# Mutating a nanobody against a Clostridium YopX domain protein

A surface that mixes exposed aromatic rings with polar groups poses two problems at once: a binder has to cover the rings, and it has to replace the hydrogen bonds that buried polar groups would otherwise make with water. The target here, a YopX protein domain-containing protein from Clostridium, presents such a site, mostly on helices. All structures and effects described here are computed, and none has been confirmed by experiment.

Target: MISFKTMWEDVSGLITREEIDDIEIIEKYKDGFVVRHSEGNCFVNKNDFIDVWCNILYFKEMPKNQIFNGPRESFKYVYAVMKNLPYIKDNAEVIRLVE

Starting nanobody: QVQLQESGGGLVQPGGSLRLSCAASGFTDDDYIEYWVRQAPEKGLEWVSTIMPYSGITYYKDSVKGRFTVSRDNAKNTLYLQMNSLKPEDAAQYYCAKINIPDPPRSPDPVDADYRGQGTQVTVSS

Residues are numbered sequentially along each chain, without an antibody numbering scheme. Each variant is made from, and compared with, the working design, meaning the best one so far.

Variant 1. P105M, in the binder's CDR3 loop, comes out behind in the prediction. Pro105 only grazes target Met1, Leu57 and Tyr58, and with methionine the binder cannot be placed reliably. A long, flexible side chain may fit this edge poorly, though the contacts do not establish a cause.

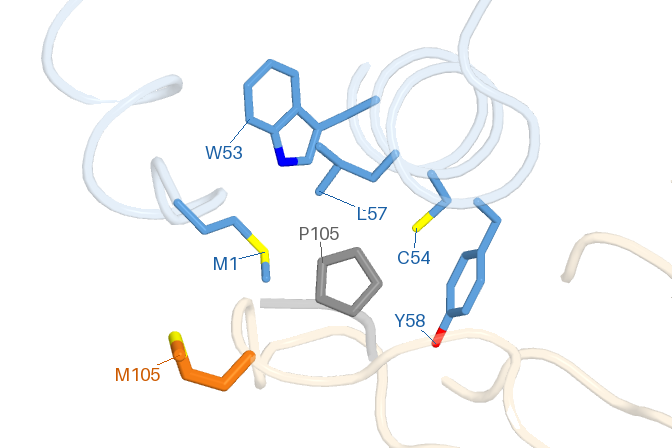
P105M laid onto the earlier pose near target Met1, Leu57 and Tyr58, with the old side chain gray, the new one orange and target residues blue. Dashes in these pictures mark polar contacts in a single prediction; the text follows the consensus of the predictions, so the two can differ.

Variant 2. With M52L in CDR2, predicted affinity decreases sharply. Binder Met52 lies against target Cys54, Asn55 and Phe59, whereas the leucine variant has no dependable binding geometry. Both residues are hydrophobic, so shape is the likely difference: unbranched methionine can bend into places that a forked leucine cannot.

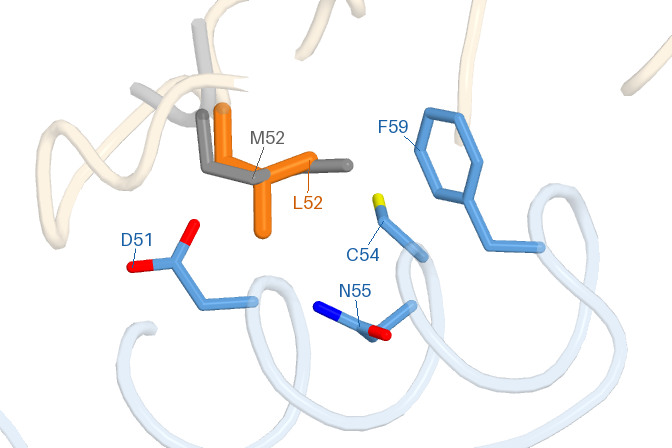
M52L beside target Cys54, Asn55 and Phe59.

Variant 3. The predicted effect of Y59T+P108L is probably negative. In CDR2, Tyr59 hydrogen-bonds to target Asn55 and rests against Asn55 and Phe59; threonine keeps only Phe59. In CDR3, Leu108 adds target Leu57 to proline's contact with Tyr58. Binder Trp47, Ile57 and Ile101 each lose a contact, and the two mutations' shares cannot be separated.

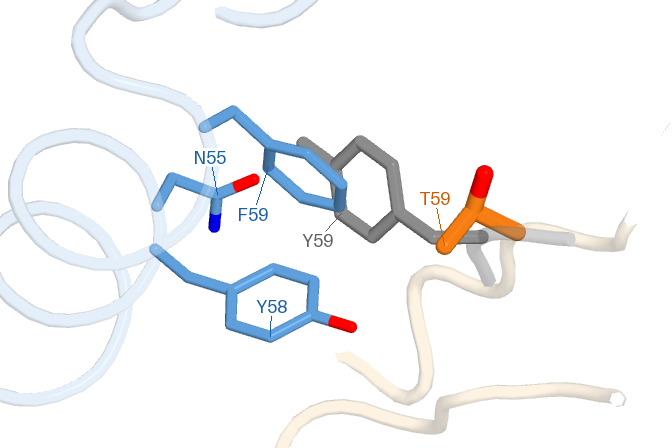
Y59T near target Asn55, Tyr58 and Phe59.

Variant 4. Y59F is strongly disfavored by the calculation, which finds no convincing placement for the binder. Phenylalanine keeps the ring and removes only the hydroxyl. This suggests that the hydrogen bond to target Asn55 matters, and that an aromatic ring beside target Phe59 is insufficient alone.

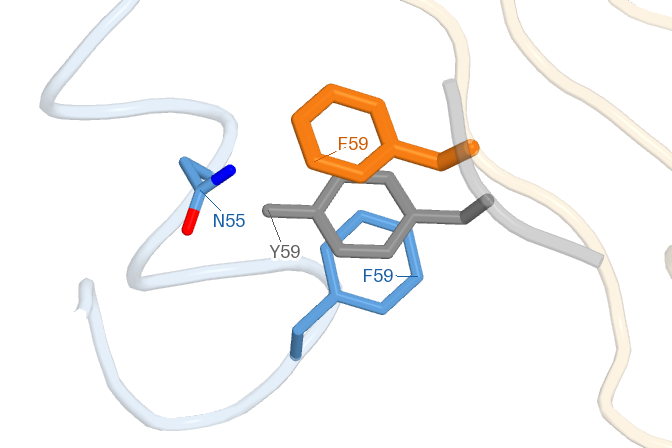
Y59F with target Asn55 and Phe59.

Variant 5. R106L, in CDR3, has a negative predicted effect. Arg106 merely brushes target Tyr58, yet the modelled complex becomes uncertain with leucine. So light a contact does not explain the loss, and the starting sequence remains the working design.

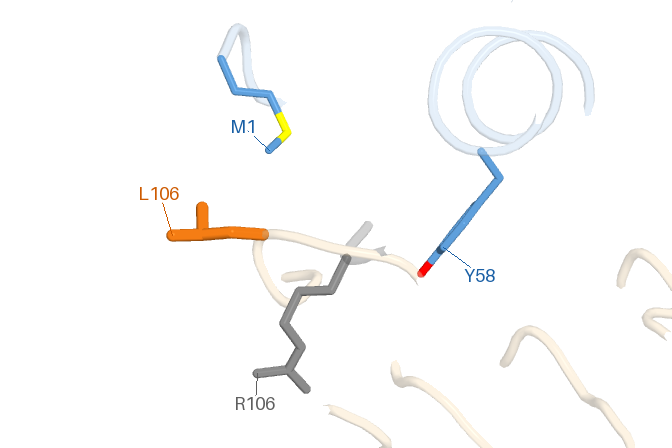
R106L laid onto the earlier pose near target Met1 and Tyr58.

Variant 6. I33L, in CDR1, comes out ahead in the prediction and enters the working design. Isoleucine touches target Cys54 and Tyr58, while leucine touches only Tyr58. Moving the branch one carbon farther from the backbone may give a more comfortable fit against the ring, although the contacts alone show no gain.

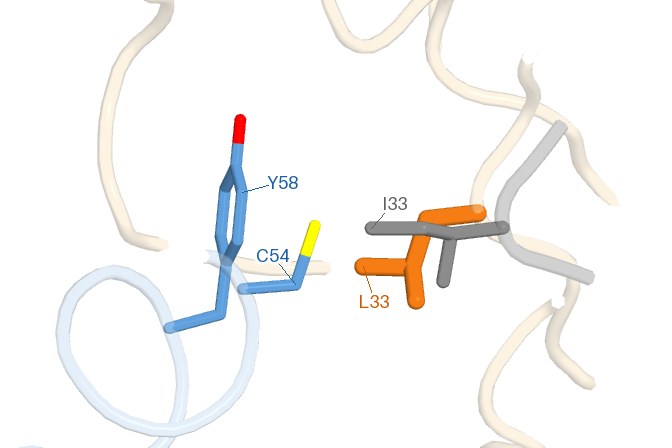
I33L beside target Cys54 and Tyr58.

Variant 7. Y59S brings a large decrease in predicted affinity. Tyrosine engages target Asn55 and Phe59, but serine makes no lasting contact with the target. Its hydroxyl presumably sits too close to the backbone to reach. Together with Y59F, this implies that the position needs both the ring and the hydroxyl at its tip.

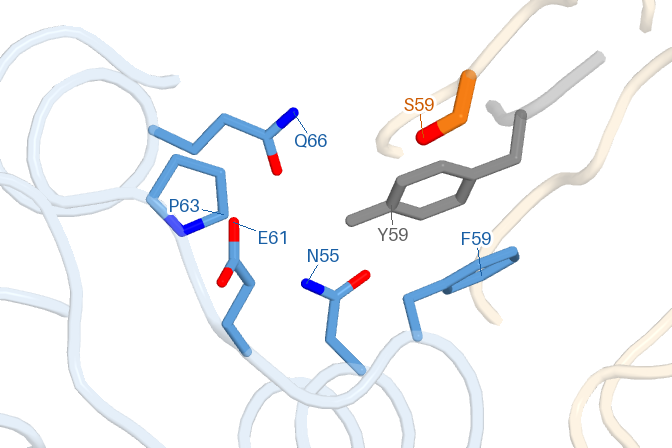
Y59S near target Asn55, Phe59 and Gln66.

Variant 8. The calculation disfavors R106F. In the working design, Arg106 skims target Met1 and Tyr58, and phenylalanine settles against Leu57 and Tyr58. Added packing therefore does not guarantee improvement. Since leucine also falls behind here, this position may prefer a charged, water-friendly side chain.

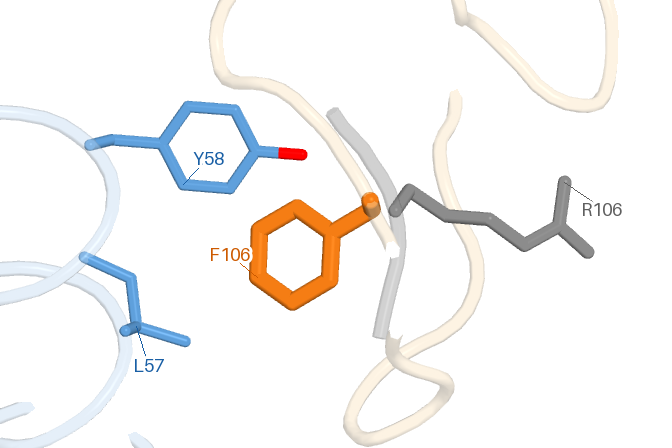
R106F beside target Leu57 and Tyr58.

Variant 9. Y54H+D103W leaves predicted affinity essentially unchanged and is not carried forward. In CDR2, histidine reproduces tyrosine's packing against target Asn47, Ile50 and Asp51, along with the backbone hydrogen bond to Asp51. In CDR3, Asp103 has no stable partner, and tryptophan only just reaches target Ser3. Both positions seem tolerant, although opposing effects could be cancelling.

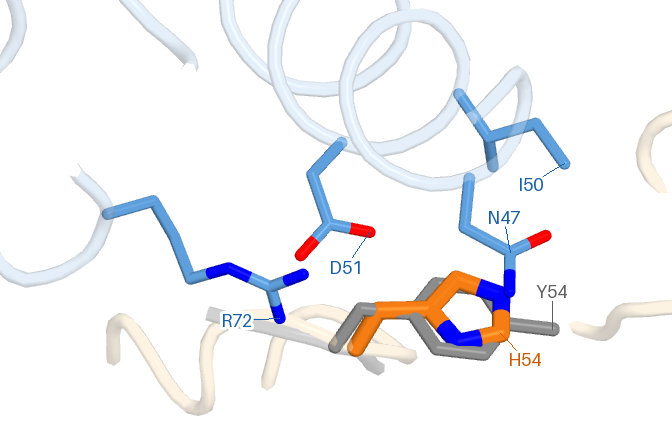
Y54H among target Asn47, Ile50, Asp51 and Arg72.

Variant 10. With P102E+P104L, predicted affinity increases, and both mutations join the working design. Neither CDR3 proline holds a consistent contact in the preceding design. Glu102 lies along target Phe4 and Lys5 and hydrogen-bonds to their backbone, a natural role for a carboxylate near the exposed NH groups at the start of a helix. Leu104 covers the hydrophobic patch of target Cys54, Leu57 and Tyr58, and binder Ile101 gains target Phe4. Either mutation, or both, could supply the benefit.

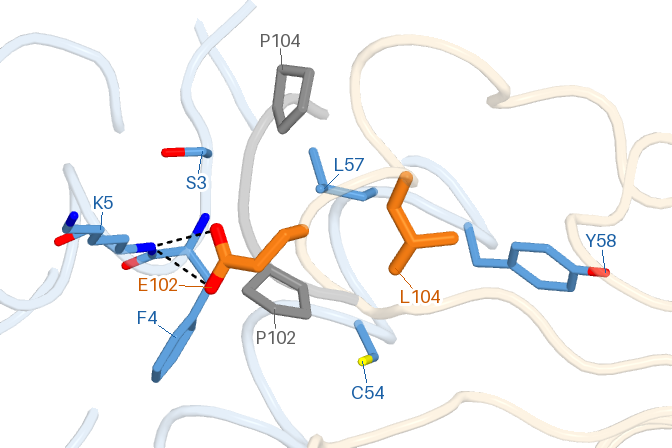
P102E+P104L, with the old binder laid onto the new pose, near target Phe4, Lys5, Cys54, Leu57 and Tyr58.

Variant 11. Y59M+E102F falls far behind in the prediction. Methionine still touches target Asn55 and Phe59 but lacks tyrosine's hydrogen bond. Phenylalanine meets target Phe4 and Ile50 but gives up glutamate's bonds to the target backbone. Trading polar bonds for packing alone is a plausible cause, though binder Asp31, Met52 and Ile57 also lose contacts.

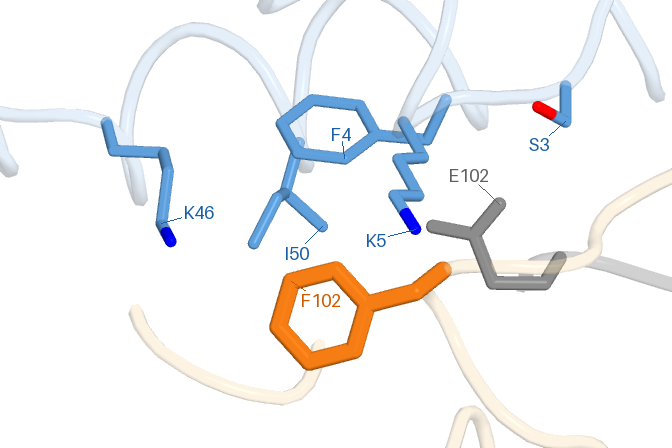
E102F near target Phe4, Lys5 and Ile50.

Variant 12. The predicted effect of M52R+Y59I is strongly negative. Binder Met52 and Tyr59 both converge on target Asn55 and Phe59, and no trustworthy complex emerges once they are replaced. Arginine may force a charge into a snug space, while isoleucine lacks both ring and hydroxyl.

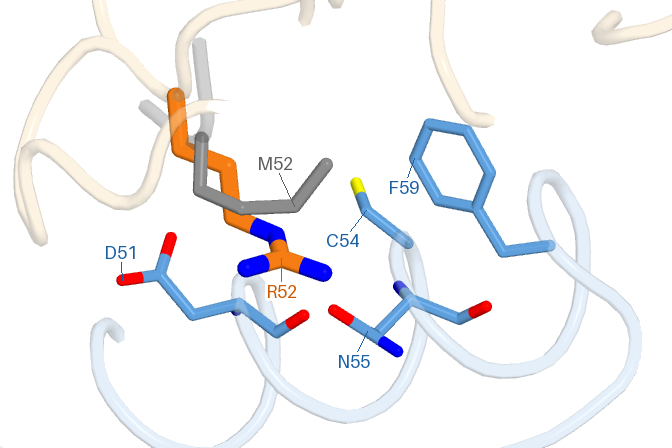
M52R laid onto the earlier pose near target Asp51, Cys54, Asn55 and Phe59.

Variant 13. T50R+L104P is heavily disfavored by the calculation. In CDR2, Thr50 sits against target Tyr58 and Phe59; arginine keeps Phe59 and hydrogen-bonds to Asn55. Restoring Pro104 exchanges target Cys54 and Leu57 for Met1 and Ser3. The binder shifts, and its Met52 leaves target Asn55 and Phe59. The new hydrogen bond apparently cannot repay the wider disruption.

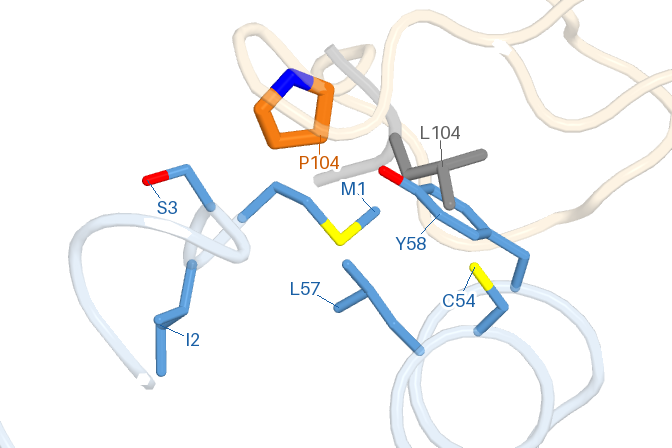
L104P near target Met1, Ser3, Cys54, Leu57 and Tyr58.

Variant 14. Under S55H+P108L, predicted affinity decreases. In CDR2, histidine swaps serine's side-chain hydrogen bond with target Asp51 for one with Asp48, keeping the backbone bond. Leu108 reaches target Tyr58 and Phe59, where proline only grazes Lys60. Meanwhile binder Ile57 loses target Gln66, and Glu102 loses its bond to the backbone of target Phe4. These losses may outweigh the additions.

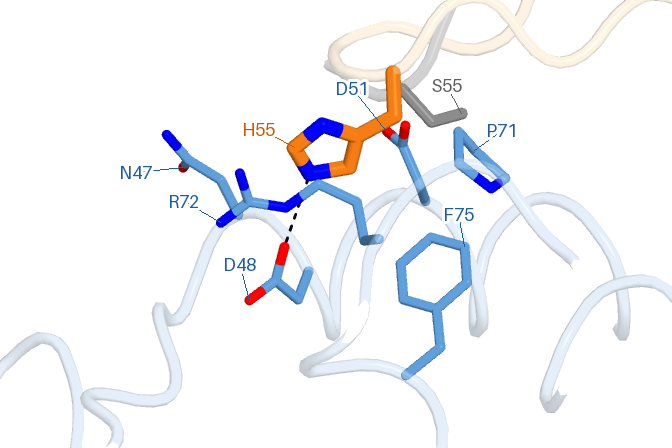
S55H among target Asp48, Asp51, Arg72 and Phe75.

Variant 15. Y54P+P105N comes out far behind in the prediction. Pro54 retains only target Asn47, losing the packing with Ile50 and Asp51 and the backbone bonds to Asp51 and Arg72. Proline has no backbone NH to donate, which may distinguish it from the tolerated histidine. Asn105 also leaves the hydrophobic target residues Ile2 and Leu57, touching Met1 and Ser3. A new salt bridge from binder Glu102 to target Lys46 does not rescue the pair.

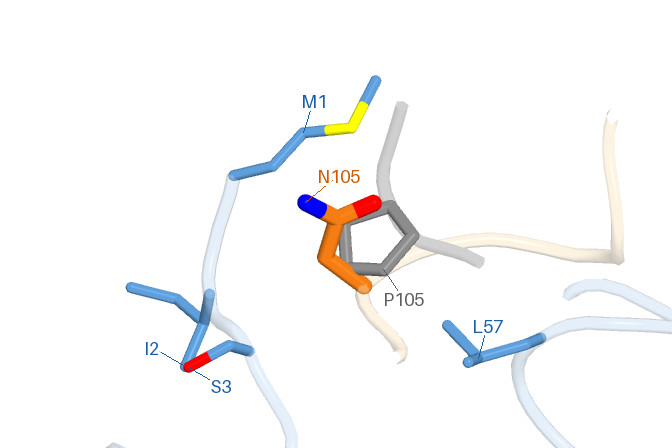
P105N beside target Met1, Ile2, Ser3 and Leu57.

Variant 16. G56P+P105A has a positive predicted effect, and both mutations are kept. In CDR2, Gly56 scarcely meets target Asp51, whereas proline rests against target Pro71 and may stiffen the loop. Ala105 keeps target Met1 but releases Ile2 and Leu57. Binder Pro53 gains target Ile50, while Met52, Tyr54 and Ser55 of the binder each shed a packing contact. Neither mutation can be credited alone.

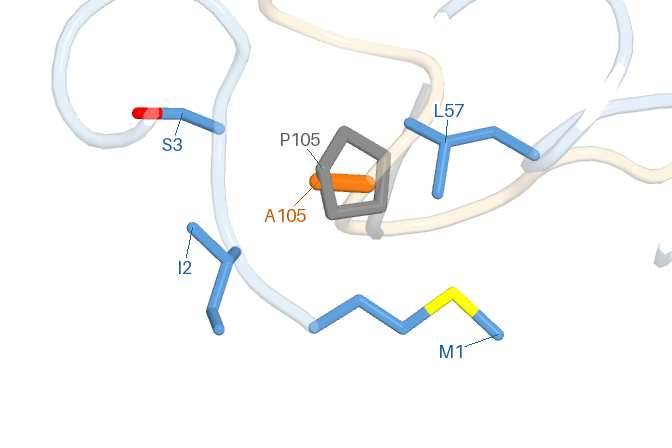
P105A beside target Met1, Ile2, Ser3 and Leu57.

The best design overall is variant 16, which carries I33L+G56P+P102E+P104L+P105A and comes out far ahead of the start in the prediction, with a confidently modelled interface.

Final nanobody: QVQLQESGGGLVQPGGSLRLSCAASGFTDDDYLEYWVRQAPEKGLEWVSTIMPYSPITYYKDSVKGRFTVSRDNAKNTLYLQMNSLKPEDAAQYYCAKINIEDLARSPDPVDADYRGQGTQVTVSS

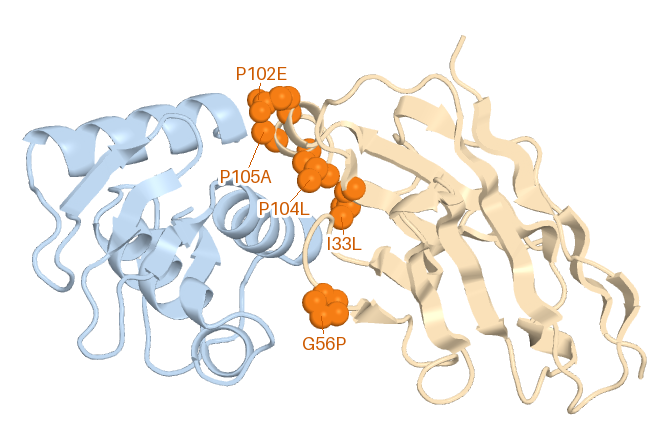
The final complex, with the target pale blue, the binder pale orange and side chains that differ from the start as orange spheres.

Against this target, the predictions favor a binder that covers the helical face from Ile50 to Phe59 while satisfying its polar groups. The clearest preferences are for binder Tyr59, whose ring and hydroxyl serve target Phe59 and Asn55, and for flexible, unbranched Met52 beside it. Binder Leu33, Trp47 and Thr50 surround target Tyr58. Target Asp51 takes hydrogen bonds from binder Ser55 and the backbone of position 54, where tyrosine or histidine appears acceptable.

On the evidence of paired mutations, the predictions also favor a carboxylate at binder position 102 facing the target backbone near Lys5, leucine at 104 over target Cys54 and Leu57, and proline at 56 together with a small residue at 105. They argue against replacing binder Tyr59 or Met52, putting methionine at 105, or making 106 hydrophobic. Less directly, they discourage arginine at 50, proline at 54, and added bulk at 55 or 108 that comes at the expense of existing hydrogen bonds.